# Antibody variants against a Vibrio GreA/GreB domain protein

The target is a Vibrio protein containing a transcription elongation factor GreA/GreB C-terminal domain: MEDIYPYENFDIKRRANIGDRVKFFDEERNKSYQIILVSNKKSNPNDGLISIYSYLGSSIFRLSENDNFELYIFGEKRKYKIKNISHEKTINNKR

The starting antibody Fv pairs heavy (HC) and light (LC) variable domains: VH: QVQLVQSGAEVKKPGSSVKVSCKASGGTSSSPYVHWVRQAPGQGLEWMGIIDTDDGYTYYNQRFKGRVTITADESTSTAYMELSSLRSEDTAVYYCARDNSLLGFLPIMDVWGQGTLVTVSS VL: DIVMTQTPLSLSVTPGQPASISCRSSQSLSYGNANALLHWYLQKPGQSPQLLIYEDSSRASGVPDRFSGSGSGTDFTLKISRVEAEDVGVYYCMQNREYPPTFGQGTKLEIK

A model of the two together, with the target as the first chain:
């Protein structure tokens, strides 16, 4: 929790949520990734639609740009950094 | 859809080695992870190991006590599993499997090869 | 290693009737608020395994909605609301919460 207010940080960071496109990076392997966070009902990993309740999605949910997250894969810890979060409306654009 | 085609059945003597191939074809870019799983006759499935074909990282099931070596040749889209010091209990169908997910973070084996029967007998 | 225990080991079902298969893990398969890292496969006679359900309750592409998965923690269930002839084979649960991934011993489903 941030309690410091000698002056406010005037940038309010976007936190990853349903409907966001999230780009993240594995520096060790020099590999970039991109997903769209969705609800369980709209999950389709083959199309990059990742539920906030999935292993990957839950680790990204509510993070901001430049935050790190870790996954345990293949018996090892892999570290990733959030590079960009942007709003993605194409999933429910037809109303 | 990616398809996995494995090399043909083999008959081996105890103490020798076998190398099974698994060639990927016919799909879009897929996860870099290739798994190997075996199934002894009339028995269940046993996970052997995995390779990350992007950087060559491997992780093996310790039950094989270092007898398994998994490799990949990216230029031919082919992964290999070599099992050494064969014993009669190594008689099994050997499968390769991959994630069909674009993300490769949850290595779910959703695309499987047809299997390769390896028979170890004197 | 996480031990996966399936019950029953064999199941004989009249076509059109429901079926239920249980899987229990020796350790929790939960990770934070995520779905459990528990998956279901079907191996039809003479075929390679095929993915049915991933992450507890998500159906794989092309899997009919008569298949459903549920559970939490260490206890999981695969249900088939109306068994059809093409559903025969051996069903396996699998966890990848901890490496190595491990499978249950299998549940053979037959048509009565």
């Amino acid at each position: 929790m941030e309690d410091i207010y000698p002056y406010e940080n005037f940038d309010i960071k976007r936190r990853a949520n349903i409907g966001d496109r999230v780009k993240f990076f594995d520096e060790e392997r020099n590999k970039s990734y991109q997903i769209i966070l969705v609800s369980n009902k709209k999950s389709n990993p083959n199309d990059g639609l990742i539920s906030i309740y999935s292993y990957l999605g839950s680790s990204i949910f509510r993070l901001s740009e430049n935050d790190n997250f870790e996954l345990y894969i293949f018996g090892e810890k892999r570290k990733y950094k959030i590079k960009n979060i942007s709003h993605e409306k194409t999933i429910n654009n037809k109303r | 859809q990616v398809q996995l085609v494995q090399s043909g059945a083999e008959v081996k003597k105890p103490g020798s080695s076998v190398k099974v191939s698994c060639k990927a074809s016919g799909g879009t870019s897929s996860s870099p992870y290739v798994h190997w799983v075996r199934q002894a006759p009339g028995q269940g499935l046993e996970w052997m190991g995995i390779i990350d074909t992007d950087d060559g990282y491997t992780y093996y099931n310790q039950r094989f006590k270092g007898r398994v070596t998994i490799t990949a040749d990216e230029s031919t889209s082919t992964a290999y599993m070599e099992l050494s010091s064969l014993r009669s209990e190594d008689t099994a169908v050997y499968y390769c499997a991959r994630d069909n997910s674009l993300l490769g973070f949850l290595p779910i084996m959703d695309v499987w090869g047809q299997g390769t029967l390896v028979t170890v007998s004197s | 290693d996480i031990v996966m225990t399936q019950t029953p080991l064999s199941l004989s079902v009249t076509p059109g009737q429901p079926a239920s298969i249980s899987c229990r893990s020796s350790q929790s398969l939960s990770y934070g608020n995520a779905n459990a890292l528990l998956h279901w496969y079907l191996q039809k006679p003479g075929q390679s395994p095929q993915l049915l359900i991933y992450e507890d309750s998500s159906r794989a592409s092309g899997v009919p909605d008569r298949f459903s998965g549920s559970g939490s923690g260490t206890d999981f269930t695969l249900k088939i609301s109306r068994v059809e002839a093409e559903d025969v084979g051996v069903y396996y649960c699998m966890q990848n919460r901890e490496y190595p991934p491990t499978f249950g011993q299998g549940t053979k489903l037959e048509i009565k």

The site combines hydrophobic target residues, including Tyr55, Leu56, Leu71 and Phe74, with the basic Arg29, Lys31 and Arg78. Numbering is sequential along each chain, and residues without an HC or LC label belong to the target. All structures and binding changes here are computed predictions, not experimental observations. Each variant is compared with the parent sequence, the best design up to that point.

## HC Thr101, LC Asp31 and LC Glu54

The first variant puts threonine in place of HC Ser101, which grazes Pro45 and Asn46, aspartate in place of LC Tyr31, which rests on Tyr55, and glutamate in place of LC Tyr54, which contacts Pro45. Predicted affinity is much lower. No reliable pose emerges, possibly because acids substitute poorly for aromatic packing.

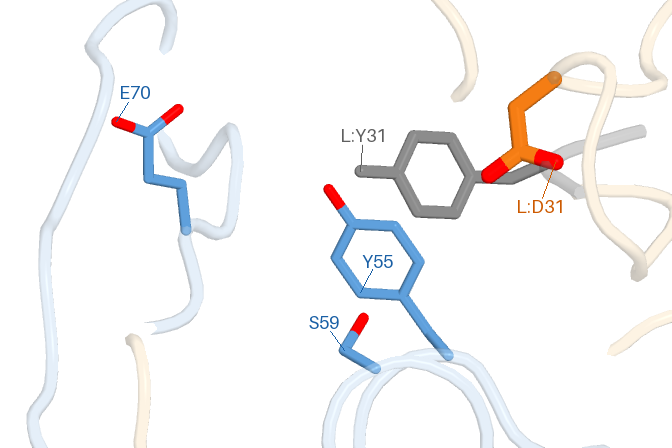
Aspartate in place of LC Tyr31, overlaid on the parent pose near Tyr55, with the old side chain gray, the new orange and the target blue. These views use one predicted model apiece and draw its polar contacts as dashes; the text follows the consensus of the predictions, so the two can differ.

## HC Tyr52 and HC Glu105

Tyrosine stands in place of HC Asp52, which pairs with Arg78, and glutamate in place of HC Phe105, which lies among Phe24, Tyr33, Leu56, Leu71 and Tyr80. The pair is predicted to weaken binding. The pose is uncertain, but removing a salt bridge and burying a charge could both contribute.

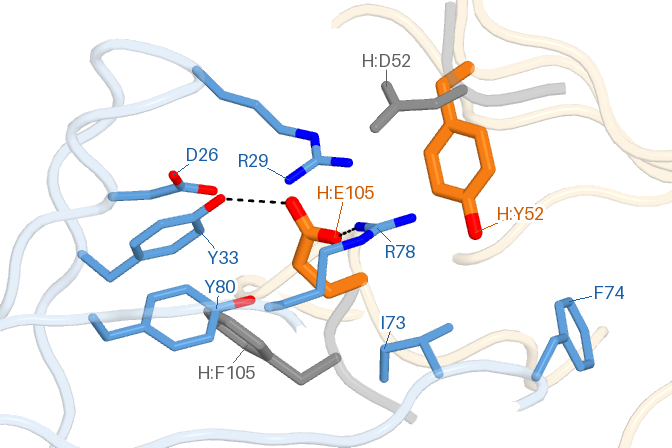
Glutamate in place of HC Phe105 and tyrosine in place of HC Asp52, with Tyr33, Phe74 and Arg78.

## LC Phe34 and LC Ile55

This variant has phenylalanine in place of LC Ala34, which brushes Tyr53 through Tyr55 and Ser58, and isoleucine in place of LC Glu55, which contacts Ser54. The predicted effect is strongly negative. No dependable complex results; crowding of the Tyr53 loop is one possible cause.

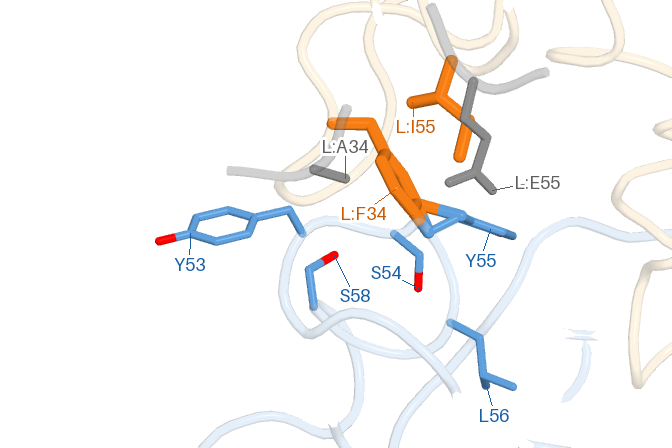
Phenylalanine in place of LC Ala34 and isoleucine in place of LC Glu55, beside Tyr53, Ser54 and Tyr55.

## HC Glu55 and LC Arg35

Glutamate goes in place of HC Asp55, the partner of Arg29, and arginine in place of LC Asn35, which hydrogen-bonds to Asn40 and the Tyr53 backbone. Predicted affinity is essentially unchanged, and the parent sequence stays. Packing against Tyr53 disappears, but the salt bridge and hydrogen bonds survive, probably explaining the tolerance.

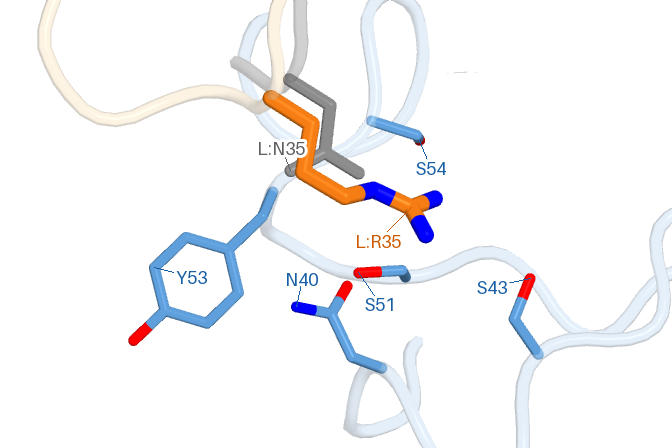
Arginine in place of LC Asn35, near Asn40 and Tyr53.

## HC Gly108 and LC Asp34

Here glycine sits in place of HC Ile108, which has no stable target contact, and aspartate in place of LC Ala34, beside the Tyr53 loop. Predicted affinity is much higher, and both mutations carry forward. Neither new residue holds the target, so direct contacts do not explain the gain. Elsewhere, HC Phe105 trades Phe24 and Tyr80 for Ile73, and LC Tyr31 engages Tyr53 and Ser54.

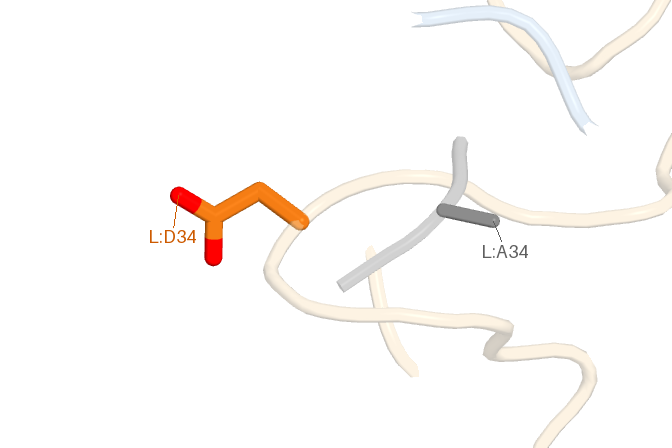
Aspartate in place of LC Ala34, with the old binder overlaid on the new pose.

## LC Ala34

Alanine returns in place of LC Asp34, which lacks a lasting target contact. This is predicted to strengthen binding and is retained. LC Asn35 regains its packing and backbone hydrogen bond with Tyr53, although LC Tyr31 loses contacts, suggesting that a small, neutral neighbor suits this loop. Only HC Gly108 now differs from the start, so it accounts for the preceding gain.

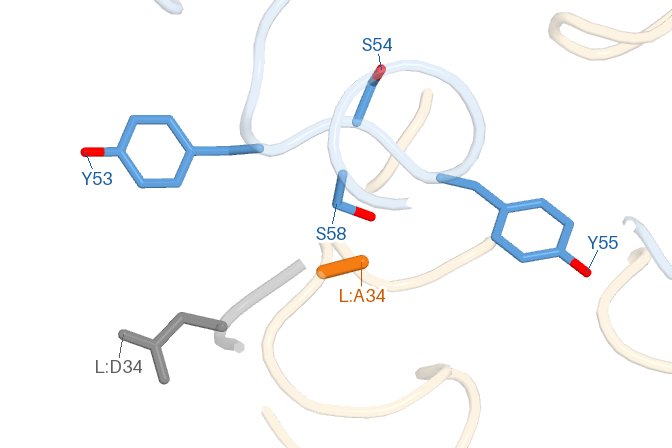
Alanine in place of LC Asp34 near Tyr53 and Ser58, with the old binder overlaid on the new pose.

## LC Ala31, LC Asp35 and LC Trp54

The mutations are alanine in place of LC Tyr31, which now contacts Tyr55 and Tyr72, aspartate in place of LC Asn35, against Tyr53, and tryptophan in place of LC Tyr54, against Ser43 and Pro45. Together they are predicted to weaken binding greatly. Packing with Tyr72 and Tyr53 vanishes, as does the Ser43 hydrogen bond, and these losses may add up.

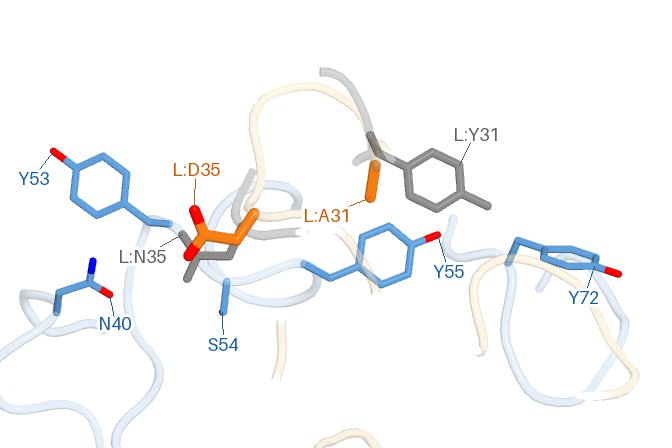
Aspartate in place of LC Asn35 and alanine in place of LC Tyr31, with Tyr53, Tyr55 and Tyr72.

## HC Asp57, LC Lys55 and LC Trp99

Aspartate appears in place of HC Tyr57, which hydrogen-bonds to the Phe74 backbone and contacts Glu76. With it come lysine in place of LC Glu55, which bonds to the Tyr55 backbone, and tryptophan in place of LC Tyr99, against Phe74 and Gly75. Predicted affinity is far lower. No pose is trustworthy, though repulsion from Glu76 may contribute.

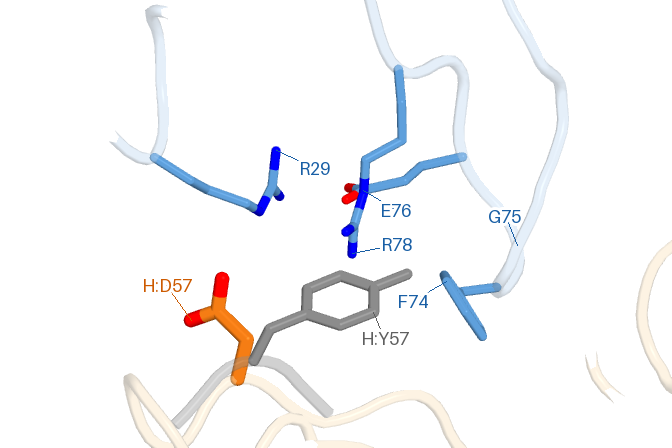
Aspartate in place of HC Tyr57, overlaid on the parent pose near Phe74 and Glu76.

## HC Arg57

The sole mutation is arginine in place of HC Tyr57, the partner of Phe74 and Glu76. The predicted effect is negative. Those contacts disappear and the arginine lies near Arg29, so charge repulsion probably compounds the lost packing and hydrogen bond.

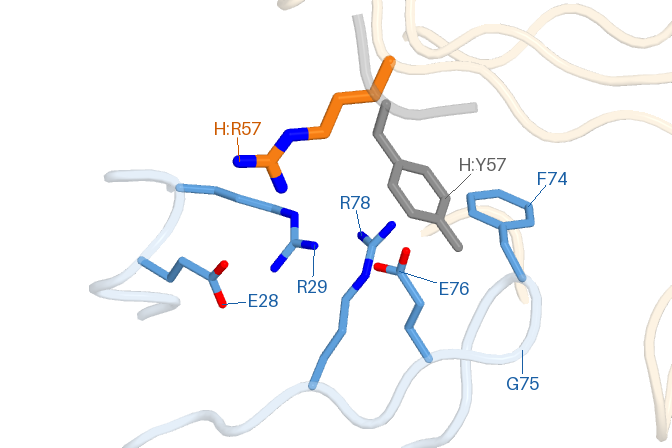
Arginine in place of HC Tyr57, with Arg29, Phe74 and Glu76.

## HC Lys33, HC Ser110 and LC Gln30

Lysine goes in place of HC Tyr33, which contacts Phe74 and hydrogen-bonds to Arg78, serine in place of HC Asp110, which grazes Asn46, and glutamine in place of LC Ser30, which has no steady partner. Predicted affinity is higher, and this becomes the parent sequence. The lysine keeps the Phe74 contact but approaches the like-charged Arg78. New salt bridges from HC Asp52 to Arg29 and Arg78 may compensate, though no single mutation can be credited.

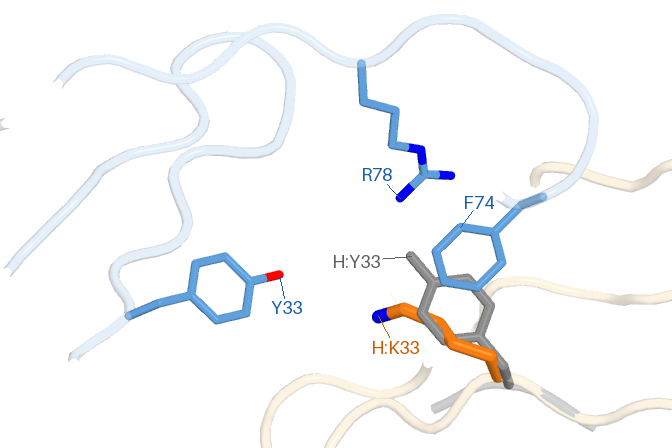
Lysine in place of HC Tyr33, beside Phe74 and Arg78.

## HC Tyr52 and LC Glu31

This variant combines tyrosine in place of HC Asp52, now bridging Arg29 and Arg78, with glutamate in place of LC Tyr31, against Tyr55 and Tyr72. Binding is predicted to weaken sharply. The complex cannot be placed reliably, plausibly because charge pairing and aromatic packing suffer together.

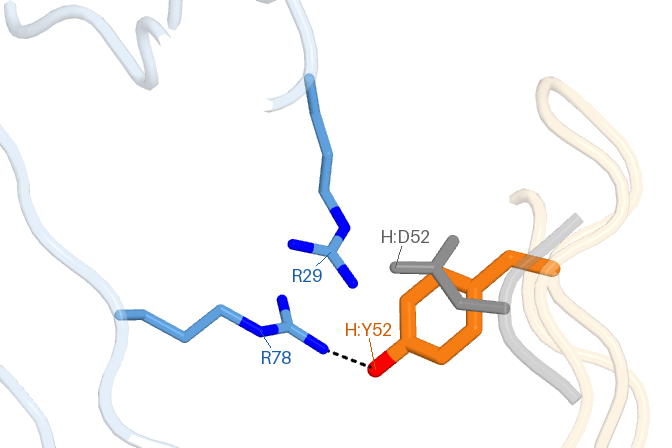
Tyrosine in place of HC Asp52, near Arg29 and Arg78.

## HC Trp108

Tryptophan stands in place of HC Gly108, which makes no persistent target contact. The predicted effect is neutral, and glycine stays. The ring reaches Pro45 and nearby HC residues engage Asn46, without evident net benefit. Small size alone therefore cannot explain glycine's advantage over isoleucine.

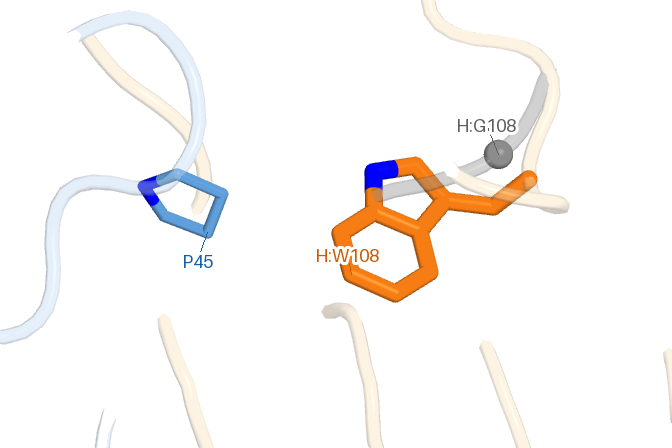
Tryptophan in place of HC Gly108, beside Pro45.

## HC Tyr52, HC Gln57 and HC Ser100

Tyrosine sits in place of the arginine-bridging HC Asp52, glutamine in place of HC Tyr57, against Phe74 and Glu76, and serine in place of HC Asn100, which skims Asn46. Predicted affinity is much lower. The serine hydrogen-bonds to Asn46, but the other new residues make only glancing contacts, so lost salt bridges and packing likely dominate.

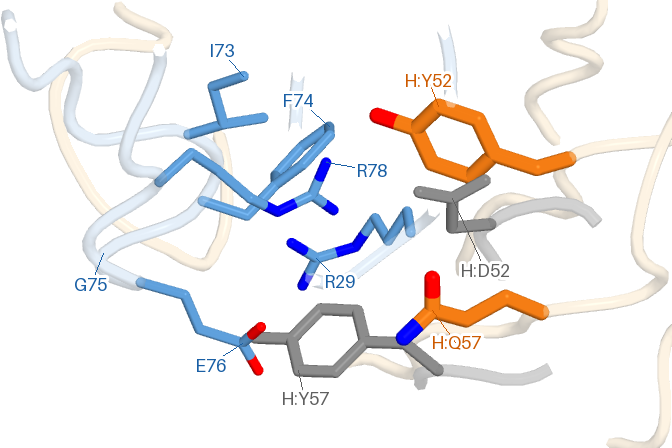
Glutamine in place of HC Tyr57 and tyrosine in place of HC Asp52, with Arg29, Phe74 and Arg78.

## HC Tyr33 and LC Leu97

Tyrosine returns in place of HC Lys33, beside Phe74 and Arg78, with leucine in place of LC Arg97, which has no stable target contact. The predicted effect is strongly negative. The tyrosine regains its Arg78 hydrogen bond, but HC Asp52 loses Arg29 and LC Tyr31 loses Tyr72. These indirect losses may matter, and either mutation could be responsible.

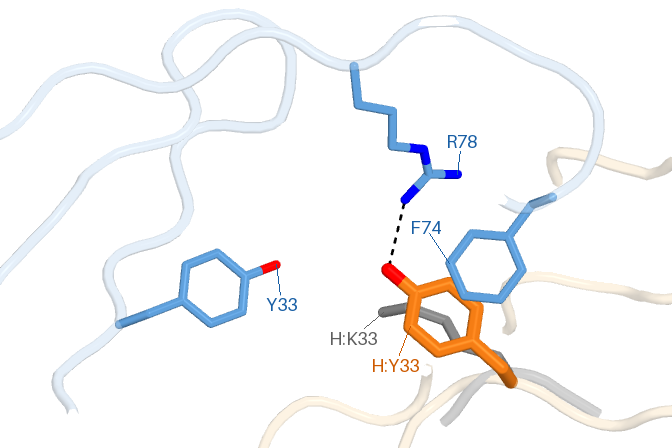
Tyrosine in place of HC Lys33, near Phe74 and Arg78.

## HC Asn102 and LC Asn98

Asparagine goes in place of both HC Leu102, which brushes the target's Tyr33, and LC Glu98, which lacks a steady partner. Predicted affinity hardly moves, and neither mutation is kept. Contacts remain marginal, suggesting that both positions are peripheral.

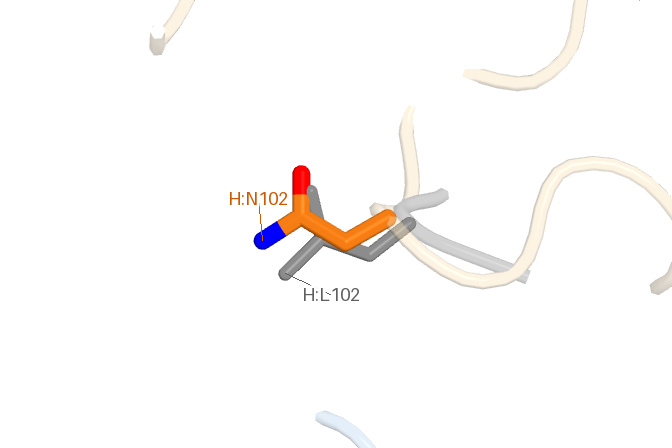
Asparagine in place of HC Leu102.

## The resulting design

The best design carries HC Lys33, HC Gly108, HC Ser110 and LC Gln30, and its predicted affinity is much higher than at the start: VH: QVQLVQSGAEVKKPGSSVKVSCKASGGTSSSPKVHWVRQAPGQGLEWMGIIDTDDGYTYYNQRFKGRVTITADESTSTAYMELSSLRSEDTAVYYCARDNSLLGFLPGMSVWGQGTLVTVSS VL: DIVMTQTPLSLSVTPGQPASISCRSSQSLQYGNANALLHWYLQKPGQSPQLLIYEDSSRASGVPDRFSGSGSGTDFTLKISRVEAEDVGVYYCMQNREYPPTFGQGTKLEIK

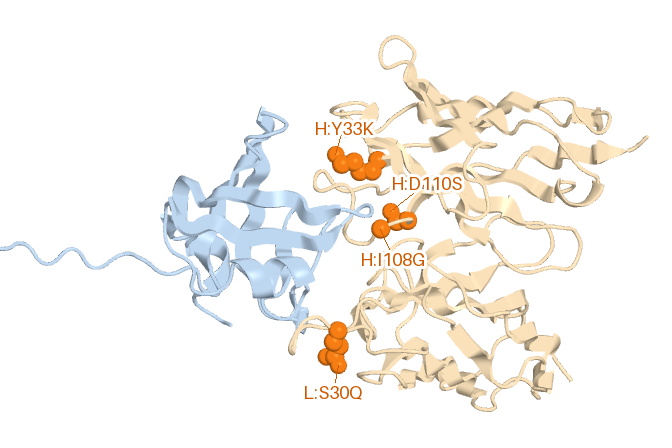
The final complex, with the target pale blue, the binder pale orange and side chains differing from the start as orange spheres.

The predictions favor acids at HC 52, 54 and 55 facing the basic patch of Arg29, Lys31 and Arg78. They also favor hydrophobic HC Leu103, HC Phe105 and HC Leu106 over the surface around Ile50 and Leu56, and tyrosines at HC 57 and LC 99 around Phe74. Along the Ser43 to Tyr55 stretch, LC Tyr31, LC Asn35, LC Tyr54 and LC Glu55 supply packing and hydrogen bonds, beside a small, neutral LC Ala34. HC 108 fares better with glycine or tryptophan than with isoleucine, while HC Lys33 is supported only in combination.

Although most evidence comes from grouped mutations, the predictions argue against exchanging interface aromatics for charged residues, removing the acid at HC 52 or LC 55, and adding bulk or negative charge at LC 34.